The target is a DUF4286 domain-containing protein from Opitutaceae, possibly a single domain of it: MPAILYTVRTTCPSVQVRGRYLAWLSPNHVIEVMKGGATGVRIVLPDRASNTAPAVVETQYVFPSRKAFDDYVRLHAPTLRADGLKHFPPDSGITYERQVAEIAAEF

The starting design is a 75-residue helical minibinder: MSAFEELVYWVRKELEIKRRTQSLGEEEQRRIIREEMGEDMSEGEVEFVLRRMRRDSPREYEERLERLRRAHRRR

Backbone model:
């Protein structure tokens, strides 16, 4: 039964906006996602190509199975996503890209 | 500044603002939040930060910082 990697890639218009996003995200929001079934999380700050490039956060959640992830999406994701949108509405300049993948192996 | 230092910095900044402003009225707290965290904050974003600061004790902020330190050390 493969584990699932759920990645939320958050692109912020500036490092200051990213900083405010990080203060909301960590640790409290990621703990709430873990209560919803994630067994691990990495908060990753990708290197910027330049001082003018967007400031990015990748939040990488591990779910132990497809079922655990599907349960999270059905039971928890709507409330947690709504909370994020209340703190950072669309006019904040933040954009999101979400990816779901099976973890084939870890060494 | 490392990624871990950035996470800690923003949690500490909010606590610092809370401690500076805890005896002030809400309007003065809002002004200082914008001054310290960003003049570009919407009214809604400022209100969420203000509510969090007034709801949570300094002890709860220190617990957040300790959780971050523990998570970082496990790596």
């Amino acid at each position: 039964m493969p584990a699932i990697l759920y990645t939320v890639r958050t692109t912020c218009p500036s490092v200051q906006v990213r900083g405010r996003y990080l203060a909301w995200l960590s640790p409290n929001h990621v703990i709430e996602v873990m209560k919803g079934g994630a067994t691990g999380v990495r908060i990753v700050l990708p290197d910027r190509a330049s001082n003018t490039a967007p400031a990015v956060v990748e939040t990488q959640y591990v779910f132990p199975s497809r079922k655990a992830f599907d349960d999270y999406v059905r039971l928890h994701a709507p409330t947690l996503r709504a909370d994020g949108l209340k703190h950072f509405p669309p006019d904040s300049g933040i954009t999101y890209e979400r990816q779901v993948a099976e973890i084939a192996a870890e060494f | 500044m490392s990624a871990f230092e950035e996470l800690v910095y923003w949690v500490r900044k909010e606590l610092e603002i809370k401690r500076r402003t805890q005896s002030l009225g809400e309007e003065e707290q809002r002004r200082i939040i914008r001054e310290e965290m960003g003049e570009d904050m919407s009214e809604g974003e400022v209100e969420f930060v203000l509510r969090r600061m007034r709801r949570d004790s300094p002890r709860e902020y220190e617990e957040r910082l300790e959780r971050l330190r523990r998570a970082h050390r496990r790596r």

The site centers on a target helix bearing Arg18, Gly19, Arg20 and Leu22. The binder's first helix lies along it and extends to target Leu45, while binder Met37, Asp40, Met41 and Glu45 gather around target Arg20. The binder's third helix reaches target Lys86, His87 and Phe88, and its fourth covers target Ser26, Pro27, Asn28 and Ile31. Every structure and change in binding described here is a computational prediction rather than a measurement.

## Trial 1: position 38

Histidine in place of binder Gly38 is strongly disfavored by the calculation. The glycine sits in a loop and only grazes target Gln16 and Arg20, yet the variant cannot be placed reliably. The loop may need glycine's backbone freedom, or lack room for a ring.

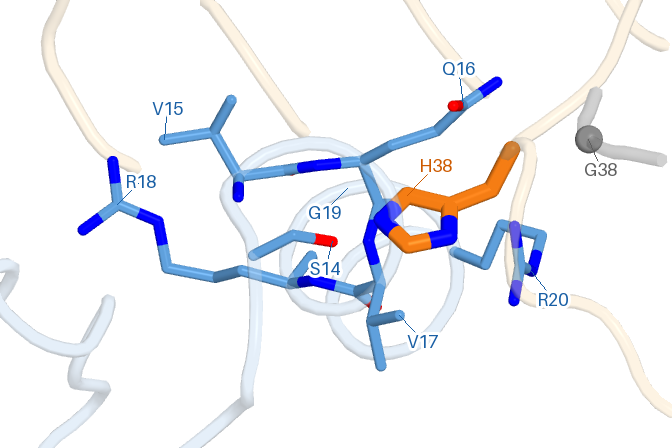
Histidine replacing Gly38, overlaid on the earlier pose near target Gln16 and Arg20, with the old side chain gray, the new one orange and target residues blue. Dashes in these pictures mark polar contacts in a single prediction; some don't hold up in repeat predictions, and the text doesn't count them.

## Trial 2: positions 37 and 64

The calculation strongly disfavors leucine in place of binder Met37 combined with tyrosine in place of Arg64. Met37, in the second helix, lies against target Arg20 and makes backbone hydrogen bonds to it and Gln16; Arg64, in the fourth, meets target Pro27 and Asn28. Both replacements are less flexible, but with no dependable pose, neither can be singled out.

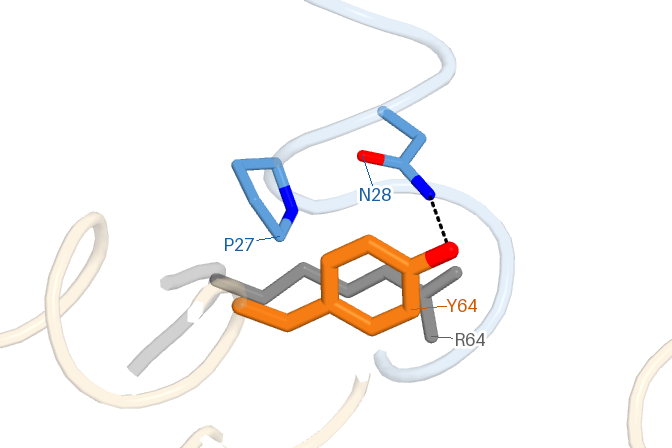
Tyrosine replacing Arg64 beside target Pro27 and Asn28.

## Trial 3: position 6

Aspartate in place of binder Glu6 is heavily disfavored. From the first helix, the glutamate forms a salt bridge with target Arg18 and rests against target Leu22 and Leu45. Aspartate keeps the charge, yet the binding mode becomes uncertain, which suggests that reach matters.

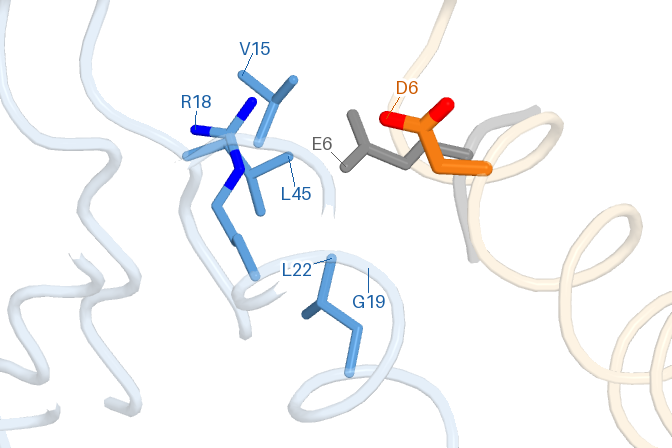
Aspartate replacing Glu6 near target Arg18, Leu22 and Leu45.

## Trial 4: positions 45 and 64

With aspartate in place of binder Glu45 and lysine in place of Arg64, the calculation goes sharply against the design. Glu45, in the third helix, makes a salt bridge with target Arg20 and touches target Phe88. Both mutations keep their charge and shorten the side chain. No reliable complex emerges, and either could be responsible.

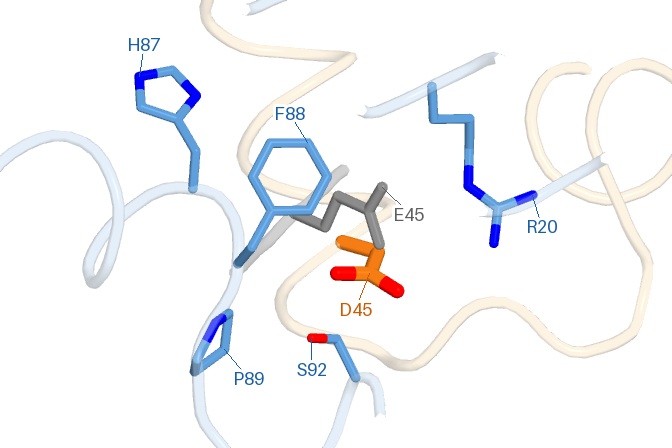
Aspartate replacing Glu45 near target Arg20, His87 and Phe88.

## Trial 5: positions 6 and 45

Tyrosine in place of binder Glu6, together with proline in place of Glu45, is strongly disfavored. The pair removes the acids that meet target Arg18 and Arg20, and proline may also distort the third helix. The model finds no convincing placement.

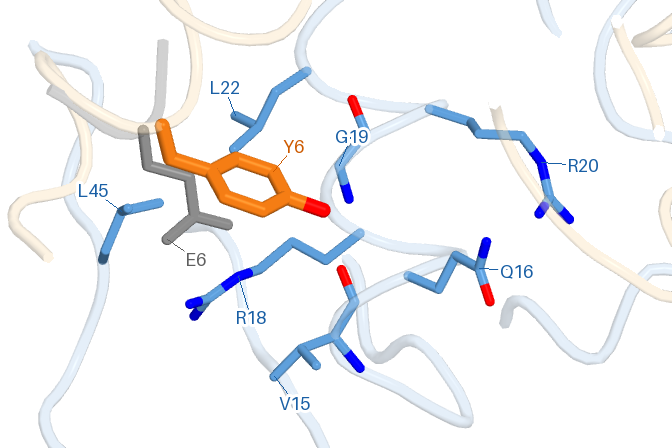
Tyrosine replacing Glu6, overlaid on the earlier pose near target Arg18, Leu22 and Leu45.

## Trial 6: position 64

Lysine in place of binder Arg64, on its own, is strongly favored and becomes the running best. Arginine touched target Pro27 and Asn28; lysine keeps only the proline. A slimmer tip may fit this edge more easily, though the contacts do not explain so large a gain. In hindsight, Asp45 looks like the liability in trial 4.

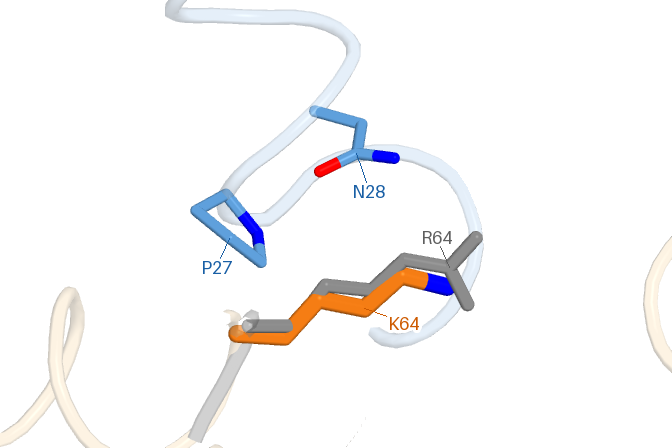
Lysine replacing Arg64 beside target Pro27 and Asn28.

## Trial 7: position 40

Glutamate in place of binder Asp40 leaves the calculation essentially indifferent, so the aspartate stays. Either acid forms the salt bridge with target Arg20, perhaps because this loop can absorb the extra length.

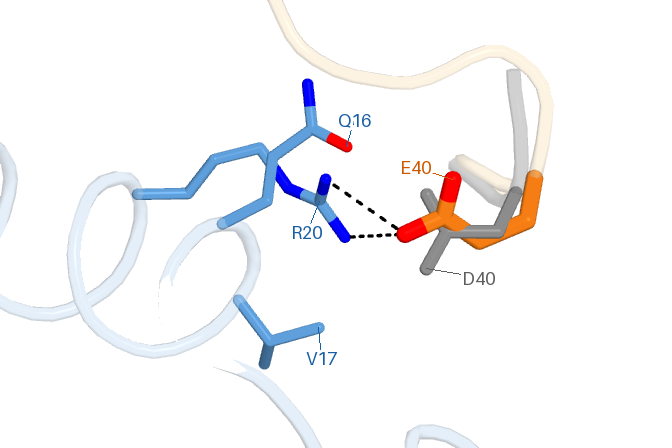
Glutamate replacing Asp40 near target Gln16, Val17 and Arg20.

## Trial 8: position 41

Isoleucine in place of binder Met41 is strongly disfavored. This loop residue still leans on target Arg20, and binder Leu7, Trp10 and Val11 gain contacts with target Ser26, Arg20 and Ala23, respectively. However, binder Met37 loses its backbone hydrogen bond to target Gln16. A branched side chain may shift the loop unfavorably, and the added contacts evidently do not compensate.

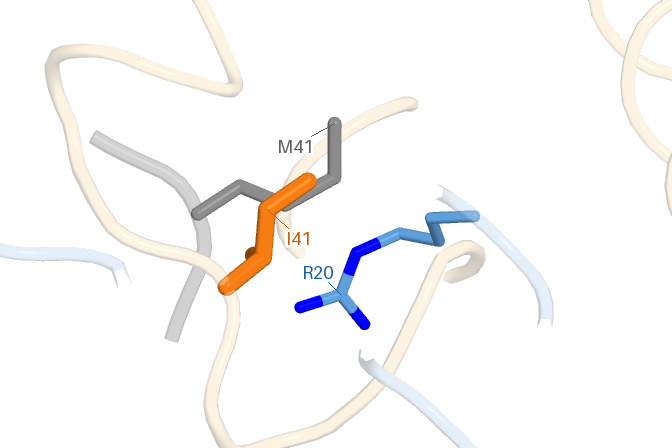
Isoleucine replacing Met41 beside target Arg20.

## Trial 9: position 6

The calculation heavily disfavors alanine in place of binder Glu6, and the pose becomes unreliable. Alanine suits a helix, but it cannot pair with target Arg18 and offers little to target Leu22 and Leu45. Taken with the aspartate result, this suggests the position needs glutamate's length, probably along with its charge.

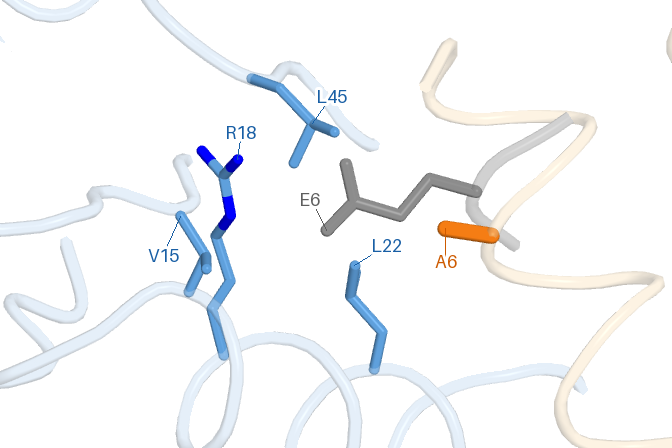
Alanine replacing Glu6 near target Arg18, Leu22 and Leu45.

## Trial 10: positions 41 and 45

Glutamine in place of binder Met41 plus isoleucine in place of Glu45 is strongly disfavored. Both original residues flank target Arg20, so it stands to lose a nonpolar neighbor and a charged partner at once. The variant has no trustworthy pose to separate these effects.

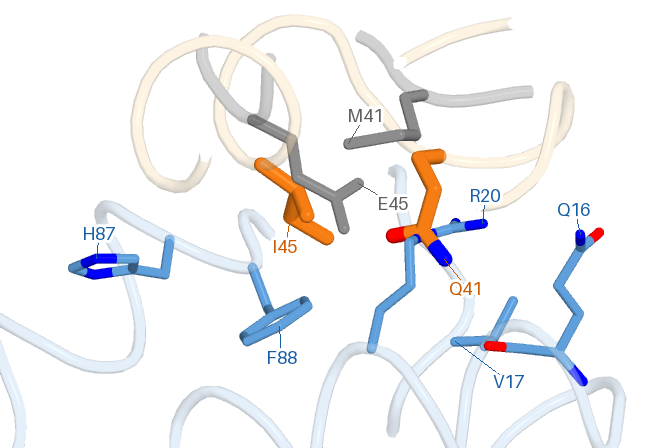
Glutamine replacing Met41 and isoleucine replacing Glu45, overlaid on the earlier pose near target Arg20 and Phe88.

## Trial 11: position 45

Taken alone, isoleucine in place of binder Glu45 is strongly disfavored, again without a dependable complex. Isoleucine is nonpolar enough for target Phe88 but cannot form a salt bridge with Arg20. This mutation could account for trial 10 by itself, leaving the effect of Gln41 unknown.

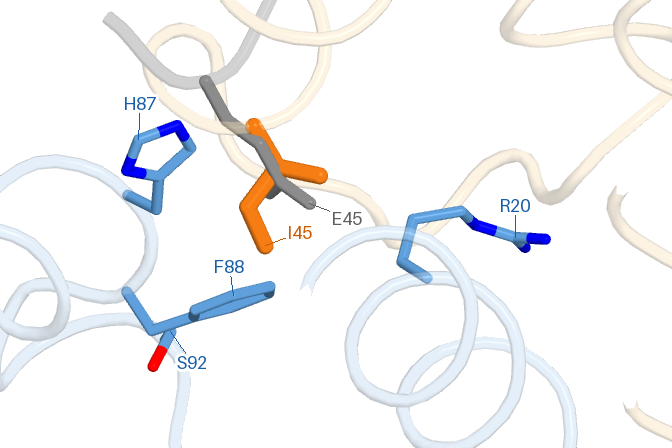
Isoleucine replacing Glu45 near target Arg20, His87 and Phe88.

## Trial 12: positions 6 and 45

Pairing tyrosine in place of binder Glu6 with aspartate in place of Glu45 is heavily disfavored. The binder moves to a different pose, with Tyr6 against target Val73 and Arg74. Binder Asp45 touches target Leu75 and hydrogen-bonds to His76, but lies near the like charge of target Asp71. Without the glutamates, the original orientation seems poorly anchored.

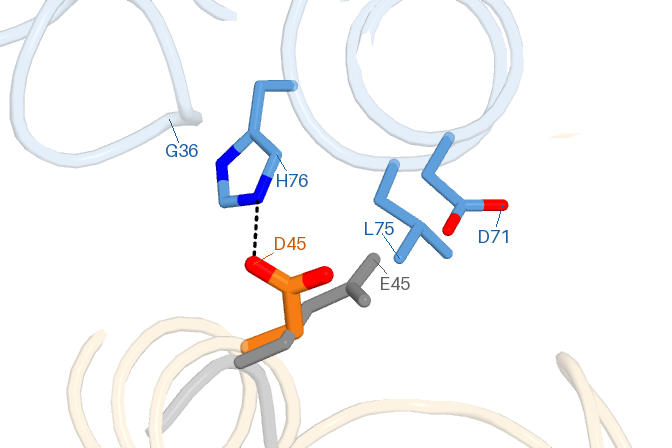
Aspartate replacing Glu45 near target Asp71, Leu75 and His76, with the earlier binder overlaid on the variant's pose.

## Trial 13: positions 41 and 68

Alanine in place of binder Met41, with phenylalanine in place of Leu68, is strongly disfavored and yields no reliable placement. Alanine removes most of the side chain that lay against target Arg20, while phenylalanine adds bulk where the fourth helix meets target Ser26 and Pro27. A gap, crowding or both could be the cause.

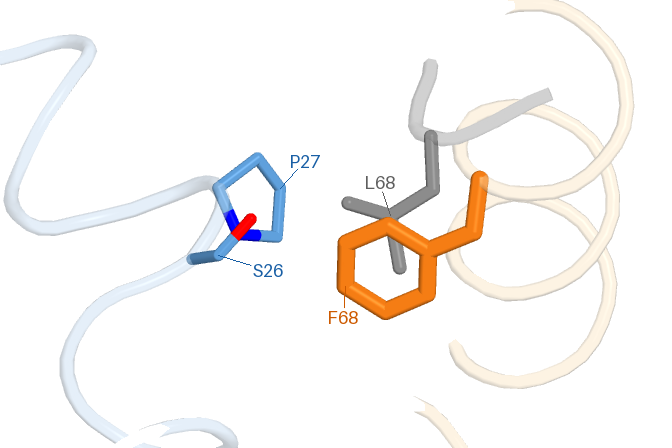
Phenylalanine replacing Leu68 beside target Ser26 and Pro27.

## Trial 14: positions 10 and 67

The calculation favors tyrosine in place of binder Trp10 together with glutamate in place of Arg67, and both enter the running best. In the first helix, tryptophan covered target Gln16 and Gly19; tyrosine covers Gly19 and Arg20. In the fourth, glutamate keeps the arginine's contact with target Pro27 but gives up Ile31. Binder Val11 now reaches target Ala23, while Glu6 loses target Leu22, and Met37 loses its hydrogen bond to target Gln16 and its packing against Arg20.

The smaller ring may sit better over the glycine, and the acid may suit an arginine-bearing site, but neither mutation is tested alone. Since the same Gln16 bond is lost here, its loss is unlikely to explain trial 8 fully.

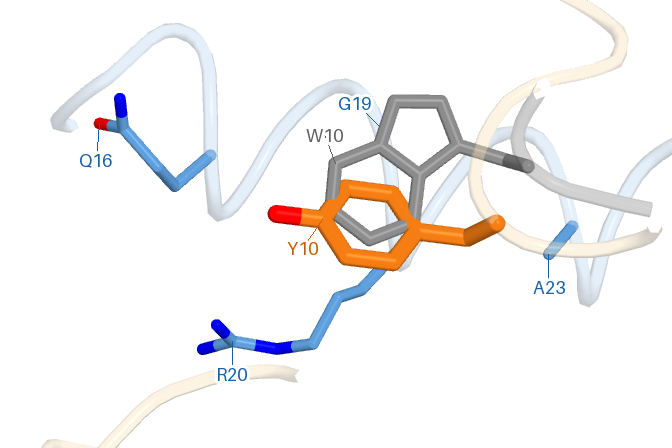
Tyrosine replacing Trp10 near target Gln16, Gly19, Arg20 and Ala23.

## Trial 15: positions 10 and 14

Arginine in place of binder Tyr10 and alanine in place of Glu14 are, together, strongly disfavored. Tyr10 lay over target Gly19 and Arg20, and Glu14 just brushed target Ala23. The pose changes, and neither replacement keeps a stable contact. Losing the ring while adding positive charge near the target's arginines is a plausible cause, though alanine may contribute.

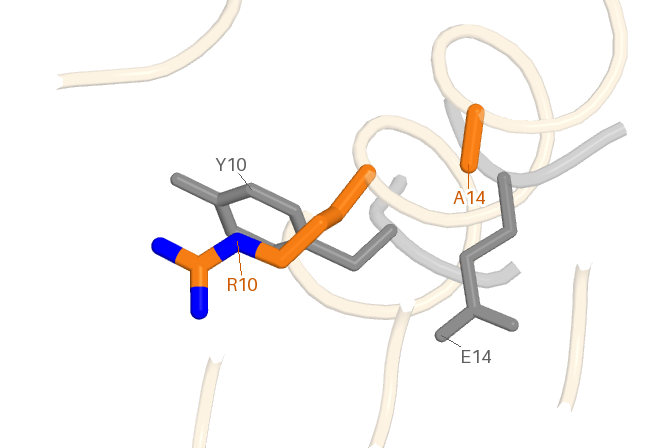
Arginine replacing Tyr10 and alanine replacing Glu14, with the earlier binder overlaid on the variant's pose and no target residue near enough to draw.

## Trial 16: positions 11 and 51

Isoleucine in place of binder Val11, with aspartate in place of Arg51, is favored, and both are carried forward. Isoleucine keeps the first helix against target Ala23, and binder Leu7 gains target Ile43. Position 51, in the third helix, has no persistent target contact before or after. Fuller packing or a more negative binder could each explain the gain.

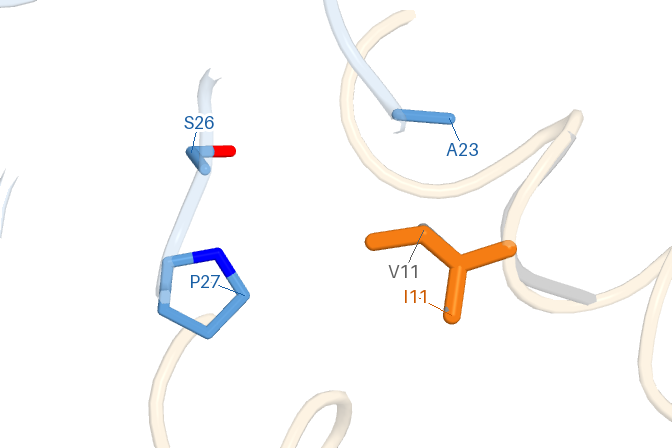
Isoleucine replacing Val11 near target Ala23, Ser26 and Pro27.

## The final design

The overall best carries Tyr10, Ile11, Asp51, Lys64 and Glu67. It has a confidently predicted interface and is strongly favored over the start: MSAFEELVYYIRKELEIKRRTQSLGEEEQRRIIREEMGEDMSEGEVEFVLDRMRRDSPREYEEKLEELRRAHRRR

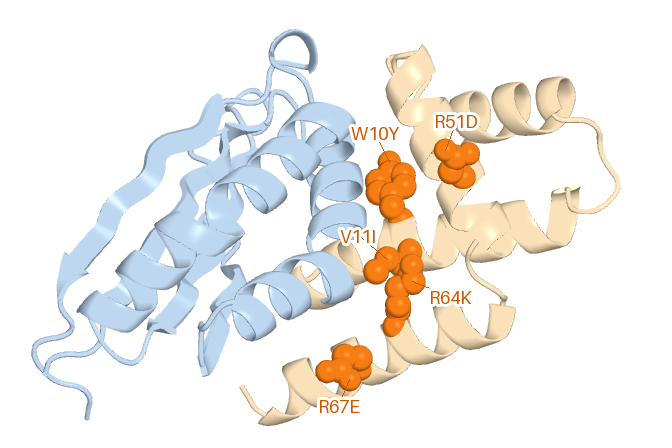
The final complex, with the target pale blue, the binder pale orange and the side chains changed from the start as orange spheres.

## What this target wants

The predictions favor long acids at binder positions 6 and 45, paired with target Arg18 and Arg20. At position 40, either acid serves. Around target Arg20, they favor keeping Gly38 and the unbranched Met41, with Met37 providing a backbone hydrogen bond.

Along the first helix, the favored design lays an aromatic ring at position 10 over target Gly19 and Arg20, with nonpolar Ala3, Leu7 and Ile11 meeting target Leu45, Leu22, Ile43 and Ala23. Binder Phe48, never varied, rests against target Lys86 and His87. Near target Pro27, lysine is preferred to arginine at binder position 64, alongside Glu67 and Leu68. Tyr10, Ile11, Asp51 and Glu67 are supported only in their pairs.

The predictions argue against shortening or neutralizing binder Glu6 and Glu45, adding bulk at position 38, branching at position 41 and, more tentatively, placing a positive charge at position 10.